Researcher: The target is Immunity protein 10 from Gammaproteobacteria: MGTFAFEAKSVAIEQPVGEFHLVGFADSEFNTNIYLMLQRALEFDDQDVELGMDTYHVEWCGQESSGYGGISQFVLKTNCAEITFSPNTAETLDGLVRLFISFQLSPSEHLALRAALTSIFEGSGCLVVAGA

The starting binder is a nanobody: QVQLVESGGGLVQPGGSLRLSCAASGFTISNYFMTWVRQAPGKGPEWIATILTSGFRIYADSTKGRFTISRDNAKNTLYLQMTSLKPEDTALYYCARGGRLPTSGDDFDYRGPGTQVTVSS

Predicted complex (target, then binder):
């Protein structure tokens, strides 16, 4: 796969109280085929740490293309995101090395997206906000 | 009291269609992730689809393109529209409150008793 690009017709920004942060980008509102979903639990127990689940989770178009961590850089721009995955993660994500996602968000939605991504990538150092 | 009650199952021929309903009471479905799961005899549960509070929807590869999850917030009802049904889709289908989370295999706090779908000639 290597490099892929799509327009997100649906963007999810979810933070259920006491559970996790979730950001999703999908190619359709109703019949999702292509998606990226990022999640991070608010708390990690000892088992999470032992299993390497004490960071964000990435899912690309299915459960079989998923894993914890592995984004080398996430560049958030006004109307798009540019994502680079580590080599080990790219193997897990069906060979995906670079992903470009375009979207149209209101200023308040973009602010909410930025805040959610900041929380998801806390401690990872991969988030870059362009034009901030 | 939280309740989930499925309906709409039945016997259908291969290639047919069914729409399953899940009537919810005791909570507002649009405030929760809602999920369809199926279980064939002698097999473990298989996740089918989840709809998030925002309306974001994800599907299992086995049913992607054939099944569509939806909800009607005014009726507090979750739906699964099934098309191009195959004998392999024969299972007990139930809805659940909660979503498929990467850190939990059993992240559902309530589920219904299910409705049987049988795909056979």
């Amino acid at each position: 796969m290597g490099t892929f690009a799509f327009e997100a017709k649906s963007v999810a920004i979810e933070q259920p109280v006491g559970e996790f942060h979730l950001v999703g980008f999908a190619d359709s509102e109703f019949n999702t085929n292509i998606y990226l979903m990022l999640q991070r639990a608010l708390e990690f127990d000892d088992q999470d740490v032992e299993l390497g689940m004490d960071t964000y989770h990435v899912e690309w178009c299915g459960q079989e293309s998923s894993g914890y961590g592995g984004i080398s850089q996430f560049v958030l721009k006004t109307n798009c995101a540019e994502i680079t995955f580590s080599p080990n993660t790219a193997e897990t994500l069906d060979g995906l090395v670079r992903l470009f996602i375009s979207f149209q968000l209101s200023p308040s939605e973009h602010l909410a997206l930025r805040a959610a991504l900041t929380s998801i990538f806390e401690g990872s150092g991969c988030l870059v906000v362009a034009g901030a | 009291q939280v309740q989930l009650v499925e309906s709409g199952g039945g016997l259908v021929q291969p290639g047919g269609s069914l729409r399953l309903s899940c009537a919810a009471s005791g909570f507002t479905i649009s405030n929760y992730f809602m999920t369809w799961v199926r279980q064939a005899p002698g097999k473990g549960p298989e996740w089918i689809a989840t709809i998030l509070t925002s309306g974001f929807r994800i599907y299992a590869d086995s049913t992607k393109g054939r099944f569509t999850i939806s909800r009607d917030n005014a009726k507090n009802t979750l739906y699964l529209q099934m098309t191009s049904l195959k004998p392999e889709d024969t299972a007990l289908y139930y809805c659940a409150r909660g979503g498929r989370l990467p850190t939990s295999g059993d992240d559902f706090d309530y589920r219904g008793p299910g409705t049987q779908v049988t795909v056979s000639s």

Where do they meet?

Modeller: Mostly along the target's strands. Numbering each chain sequentially, the binder's CDR2 loop covers target Ala12, Glu14 and Met37, while CDR3 reaches target Phe20, Gln39 and Tyr68. All structures and outcomes here are computed by structure prediction, not measured.

Researcher: What does F56I+I58T+T103S do?

Modeller: It ranks far worse than the start. Binder Phe56 originally covers target Ser10, Ala12 and Gly24 through Ala26, Ile58 meets target Tyr35 and Met37, and Thr103 meets target Met53 and Tyr68. Smaller side chains may underfill these patches, but the candidate has no reliable pose to inspect.

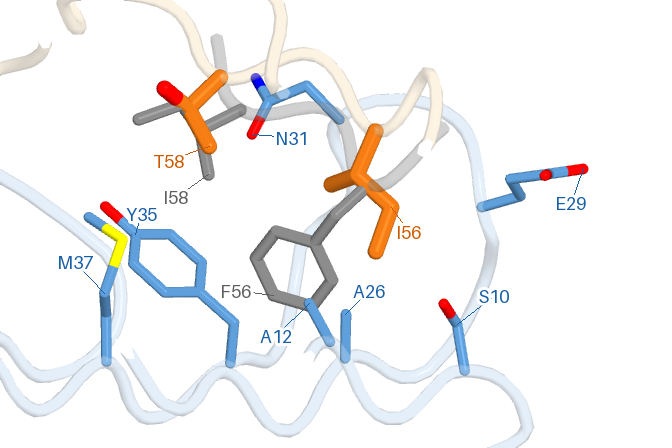
F56I+I58T near target Ala12, Tyr35 and Met37, with old side chains gray, new ones orange and target residues blue. In every panel, a dashed line is a polar contact in that particular model; the text counts only contacts that most of the models share.

Researcher: And L52V+F56T+R100K+L101I?

Modeller: That is predicted to be strongly deleterious. Besides shrinking binder Phe56, it alters the leucines against target Leu22 and Phe20, and the arginine forming a salt bridge with target Glu59. The new placement is uncertain, and no single substitution can be blamed.

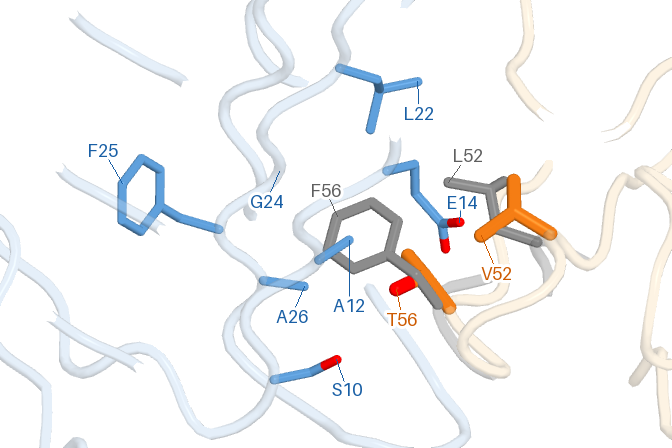
F56T+L52V overlaid on the earlier pose, near target Ala12, Glu14 and Leu22.

Researcher: How about T53I+G98Q?

Modeller: It ranks far worse. Isoleucine removes the hydroxyl with which binder Thr53 can hydrogen-bond to target Glu14, and glutamine adds bulk where Gly98 had no consistent contact. Without a dependable pose, the cause stays open.

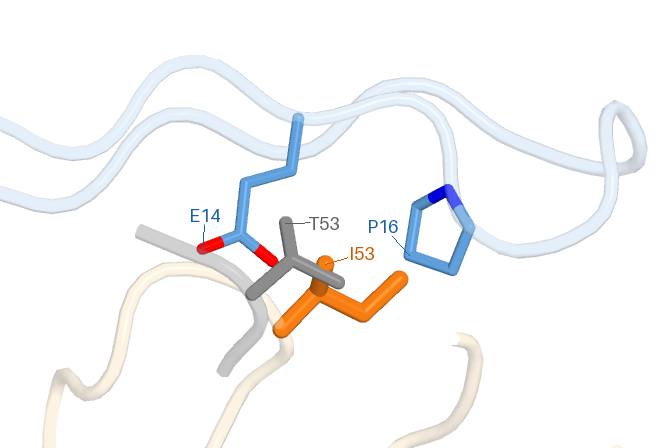
T53I beside target Glu14 and Pro16.

Researcher: What happens with F33I+T53I+F56M+G105A?

Modeller: This ranks better and becomes the best design so far. The pose shifts. Binder Ile33 keeps target Phe20 but trades Glu14 and Leu22 for Pro16. Binder Ile53 packs against target Glu14 and Pro16, with a backbone hydrogen bond to the former. Binder Met56 exchanges target Phe25 for Val11, its long, flexible chain plausibly suiting that patch of small residues, while Ala105 makes no steady contact. Binder Arg100 also gains a salt bridge to target Asp48, though Leu52 loses packing. The credit belongs to the group.

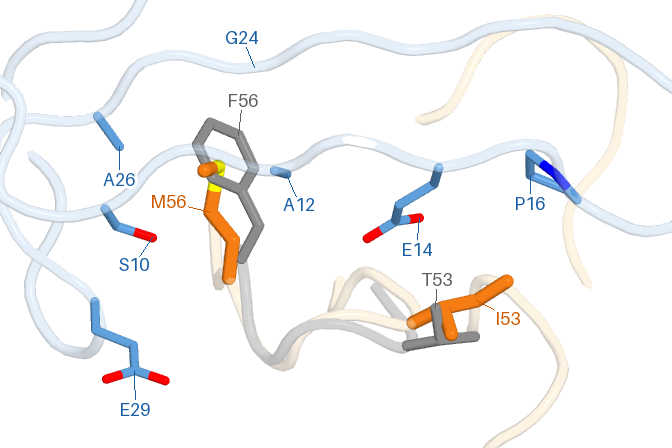
F56M+T53I near target Ser10, Ala12, Glu14 and Pro16.

Researcher: Building on that, S54K+F108Y?

Modeller: The pair is predicted to be neutral and is not kept. Binder Lys54 retains the backbone hydrogen bond to target Glu14 but loses serine's side-chain bond and packing, suggesting those are dispensable here. Neither ring at binder position 108 steadily touches the target.

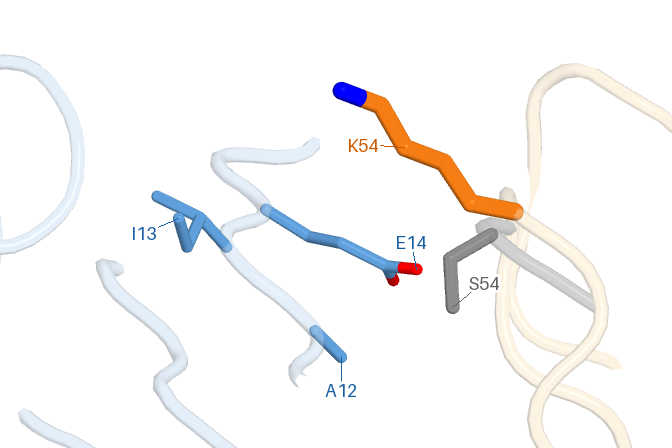
S54K beside target Ala12, Ile13 and Glu14.

Researcher: What about I33N+I53R+Y59I?

Modeller: It ranks far worse, with no trustworthy placement. Both binder isoleucines lay against target Pro16, whose nonpolar ring may be a poor partner for polar replacements. Binder Tyr59 only grazed target Phe30, but its loss could also matter.

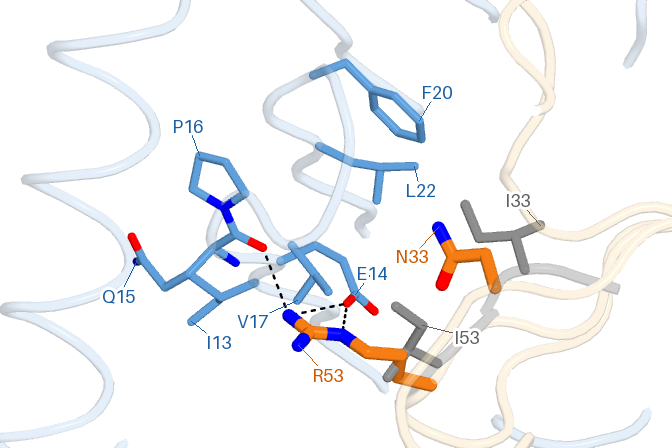
I53R+I33N near target Glu14, Pro16 and Phe20.

Researcher: And L52G+L101I?

Modeller: The prediction is strongly deleterious, and the pose is unresolved. Binder Leu52 made only light contact, but glycine may loosen its loop. Binder Leu101 rested on target Gln39 and His57, where isoleucine's branching near the backbone might fit poorly.

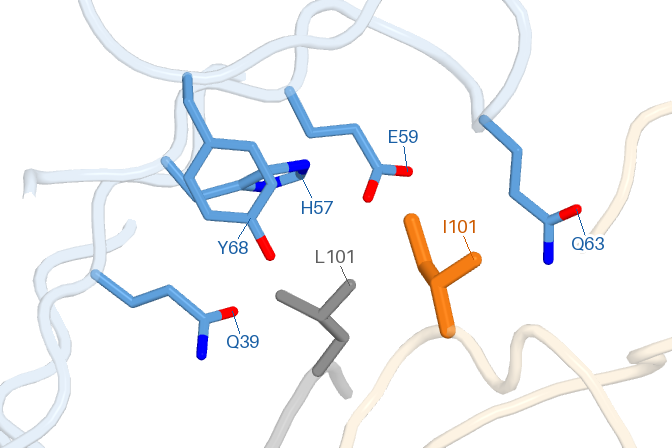
L101I overlaid on the earlier pose, near target Gln39 and His57.

Researcher: How does L52I+S54R+Y59V fare?

Modeller: Far worse than the best design so far. It changes two lightly contacting binder residues and replaces the small serine beside target Ala12 and Glu14 with arginine. Crowding is possible, but no reliable structure shows it.

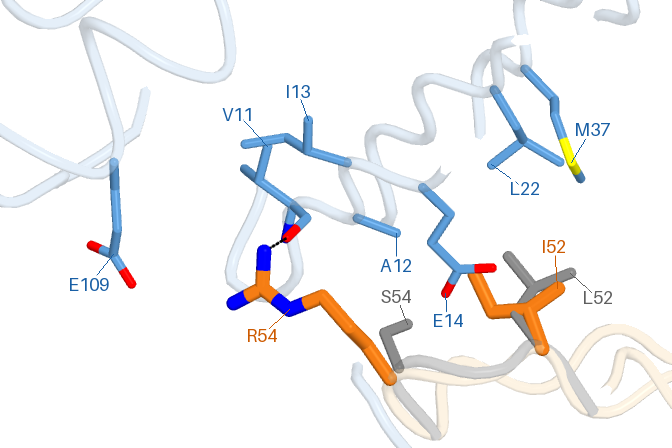
S54R+L52I near target Ala12, Glu14 and Leu22.

Researcher: What of L52T+S54G?

Modeller: This candidate ranks worse. Binder Thr52 gains a hydrogen bond to target Glu14, while Gly54 keeps only the backbone bond there, and Ile58 loses target Met37. The new bond and some packing gained elsewhere apparently fail to offset the losses.

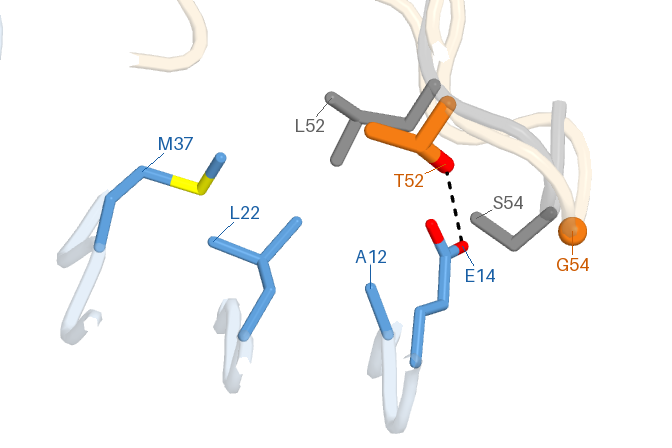
L52T+S54G near target Ala12, Glu14, Leu22 and Met37.

Researcher: And I53H+Y59L+G99Y+R100Y?

Modeller: It is predicted to be strongly deleterious. Tyrosine cannot reproduce binder Arg100's salt bridge to target Asp48, and histidine may not match Ile53's fit against target Pro16. With four substitutions and an uncertain pose, these remain guesses.

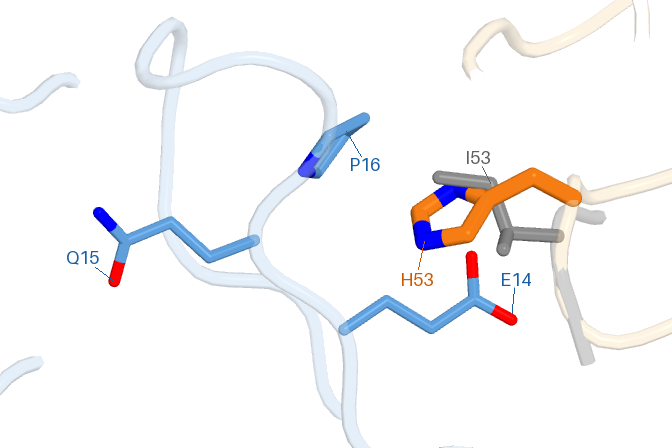
I53H beside target Glu14, Gln15 and Pro16.

Researcher: What does S54T+I58L give?

Modeller: About the same rank, so neither is carried forward. Binder Thr54 preserves serine's hydroxyl and both hydrogen bonds to target Glu14, and Leu58 still meets target Tyr35 and Met37. Similar chemistry seems to do the same job.

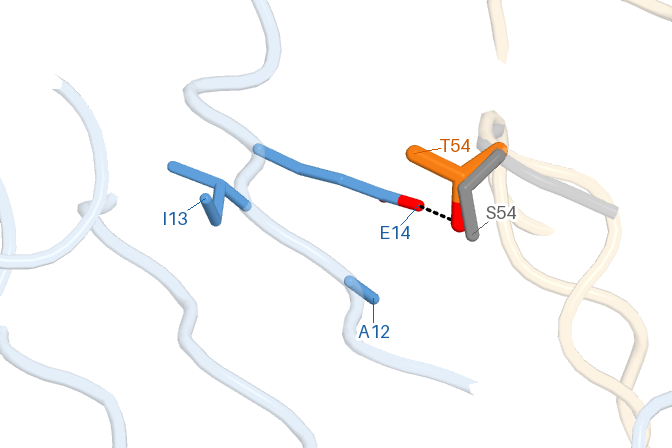
S54T beside target Ala12, Ile13 and Glu14.

Researcher: How about Y32L+G98Q+G99L?

Modeller: That is predicted to be beneficial, making it the best design so far. Where glycine had no steady contact, binder Gln98 lies against target Phe20 and hydrogen-bonds to target Gln39, a natural use of its methylenes and amide. Both new leucines brush target Val17. Binder Leu52 and Leu101 regain target Leu22 and Phe20, respectively, though some other contacts go. Gln98 looks important but is not isolated. T53I and G98Q, far worse as a pair in the starting design, now coexist, so their surroundings evidently matter.

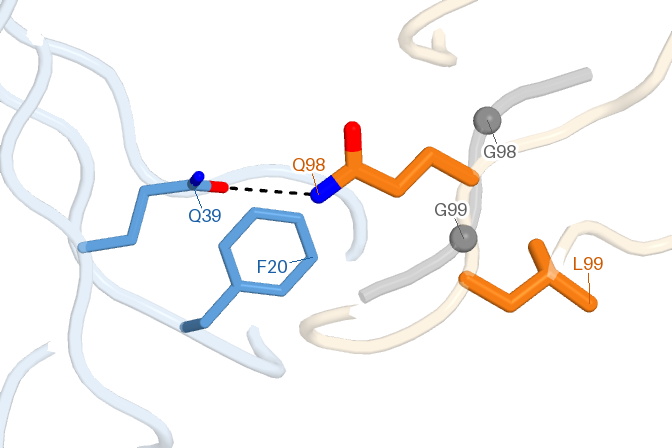
G98Q+G99L near target Phe20 and Gln39.

Researcher: From there, N31Y+I33H+P102Y?

Modeller: It ranks far worse. Binder His33 loses isoleucine's packing against target Pro16 and Phe20, and Gln98 loses both its partners. Binder Tyr102 gains packing with target His57, while Tyr31 makes no steady contact. The disruption around target Phe20 probably outweighs the gains.

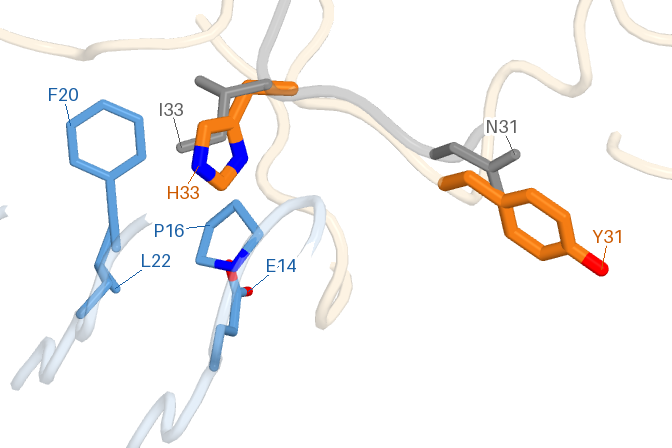
I33H+N31Y with target Glu14, Pro16, Phe20 and Leu22.

Researcher: And S54I+P102L?

Modeller: Strongly deleterious, by the prediction. Binder Ile54 trades serine's side-chain hydrogen bond for packing against target Ala12 and Glu14, and Leu102 only skims target Gln39 and His57. Binder Gln98 again loses its contacts, suggesting that proline's rigidity helps position CDR3.

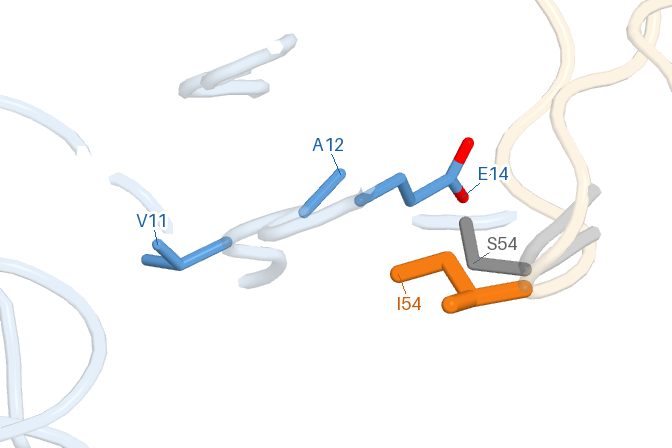
S54I beside target Val11, Ala12 and Glu14.

Researcher: What about D106T+F108Y?

Modeller: It ranks better, and both substitutions are kept. Binder Phe108 only grazed target Gln63, whereas tyrosine, with its added hydroxyl, hydrogen-bonds to it. Binder position 106 has no steady contact before or after. F108Y was earlier part of a neutral pair, so the altered CDR3 or the removal of aspartate's charge may contribute.

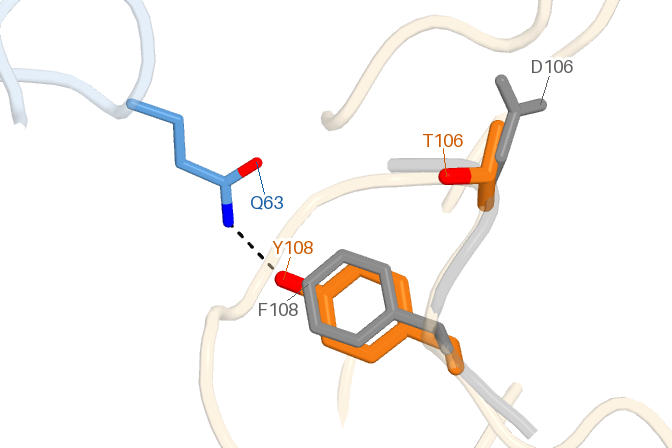
F108Y+D106T with target Gln63.

Researcher: Which design is best overall?

Modeller: The one carrying Y32L+F33I+T53I+F56M+G98Q+G99L+G105A+D106T+F108Y, which ranks far better than the start and has a confidently predicted interface: QVQLVESGGGLVQPGGSLRLSCAASGFTISNLIMTWVRQAPGKGPEWIATILISGMRIYADSTKGRFTISRDNAKNTLYLQMTSLKPEDTALYYCARQLRLPTSATDYDYRGPGTQVTVSS

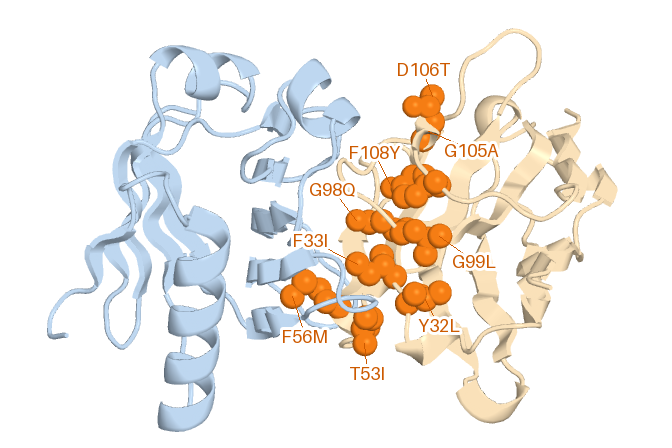
The final complex, with the target pale blue, the binder pale orange and side chains that differ from the start as orange spheres.

Researcher: So what does this target want from a binder?

Modeller: The predictions favor aliphatic side chains at binder positions 33 and 53 around target Pro16, methionine at 56 across target Ser10 to Ala12, and isoleucine or leucine at 58 against target Tyr35 and Met37. Leucines at 52 and 101 cover target Leu22 and Phe20. For hydrogen bonds, they favor serine or threonine at 54 for target Glu14, glutamine at 98 for target Gln39, and tyrosine at 108 for target Gln63.

They argue against polar residues at binder position 33, arginine or histidine at 53, short branched ones at 56, and replacing Leu52, Arg100, Leu101 or Pro102. Each warning comes from combined substitutions, and a residue that fares poorly in one setting may suit another.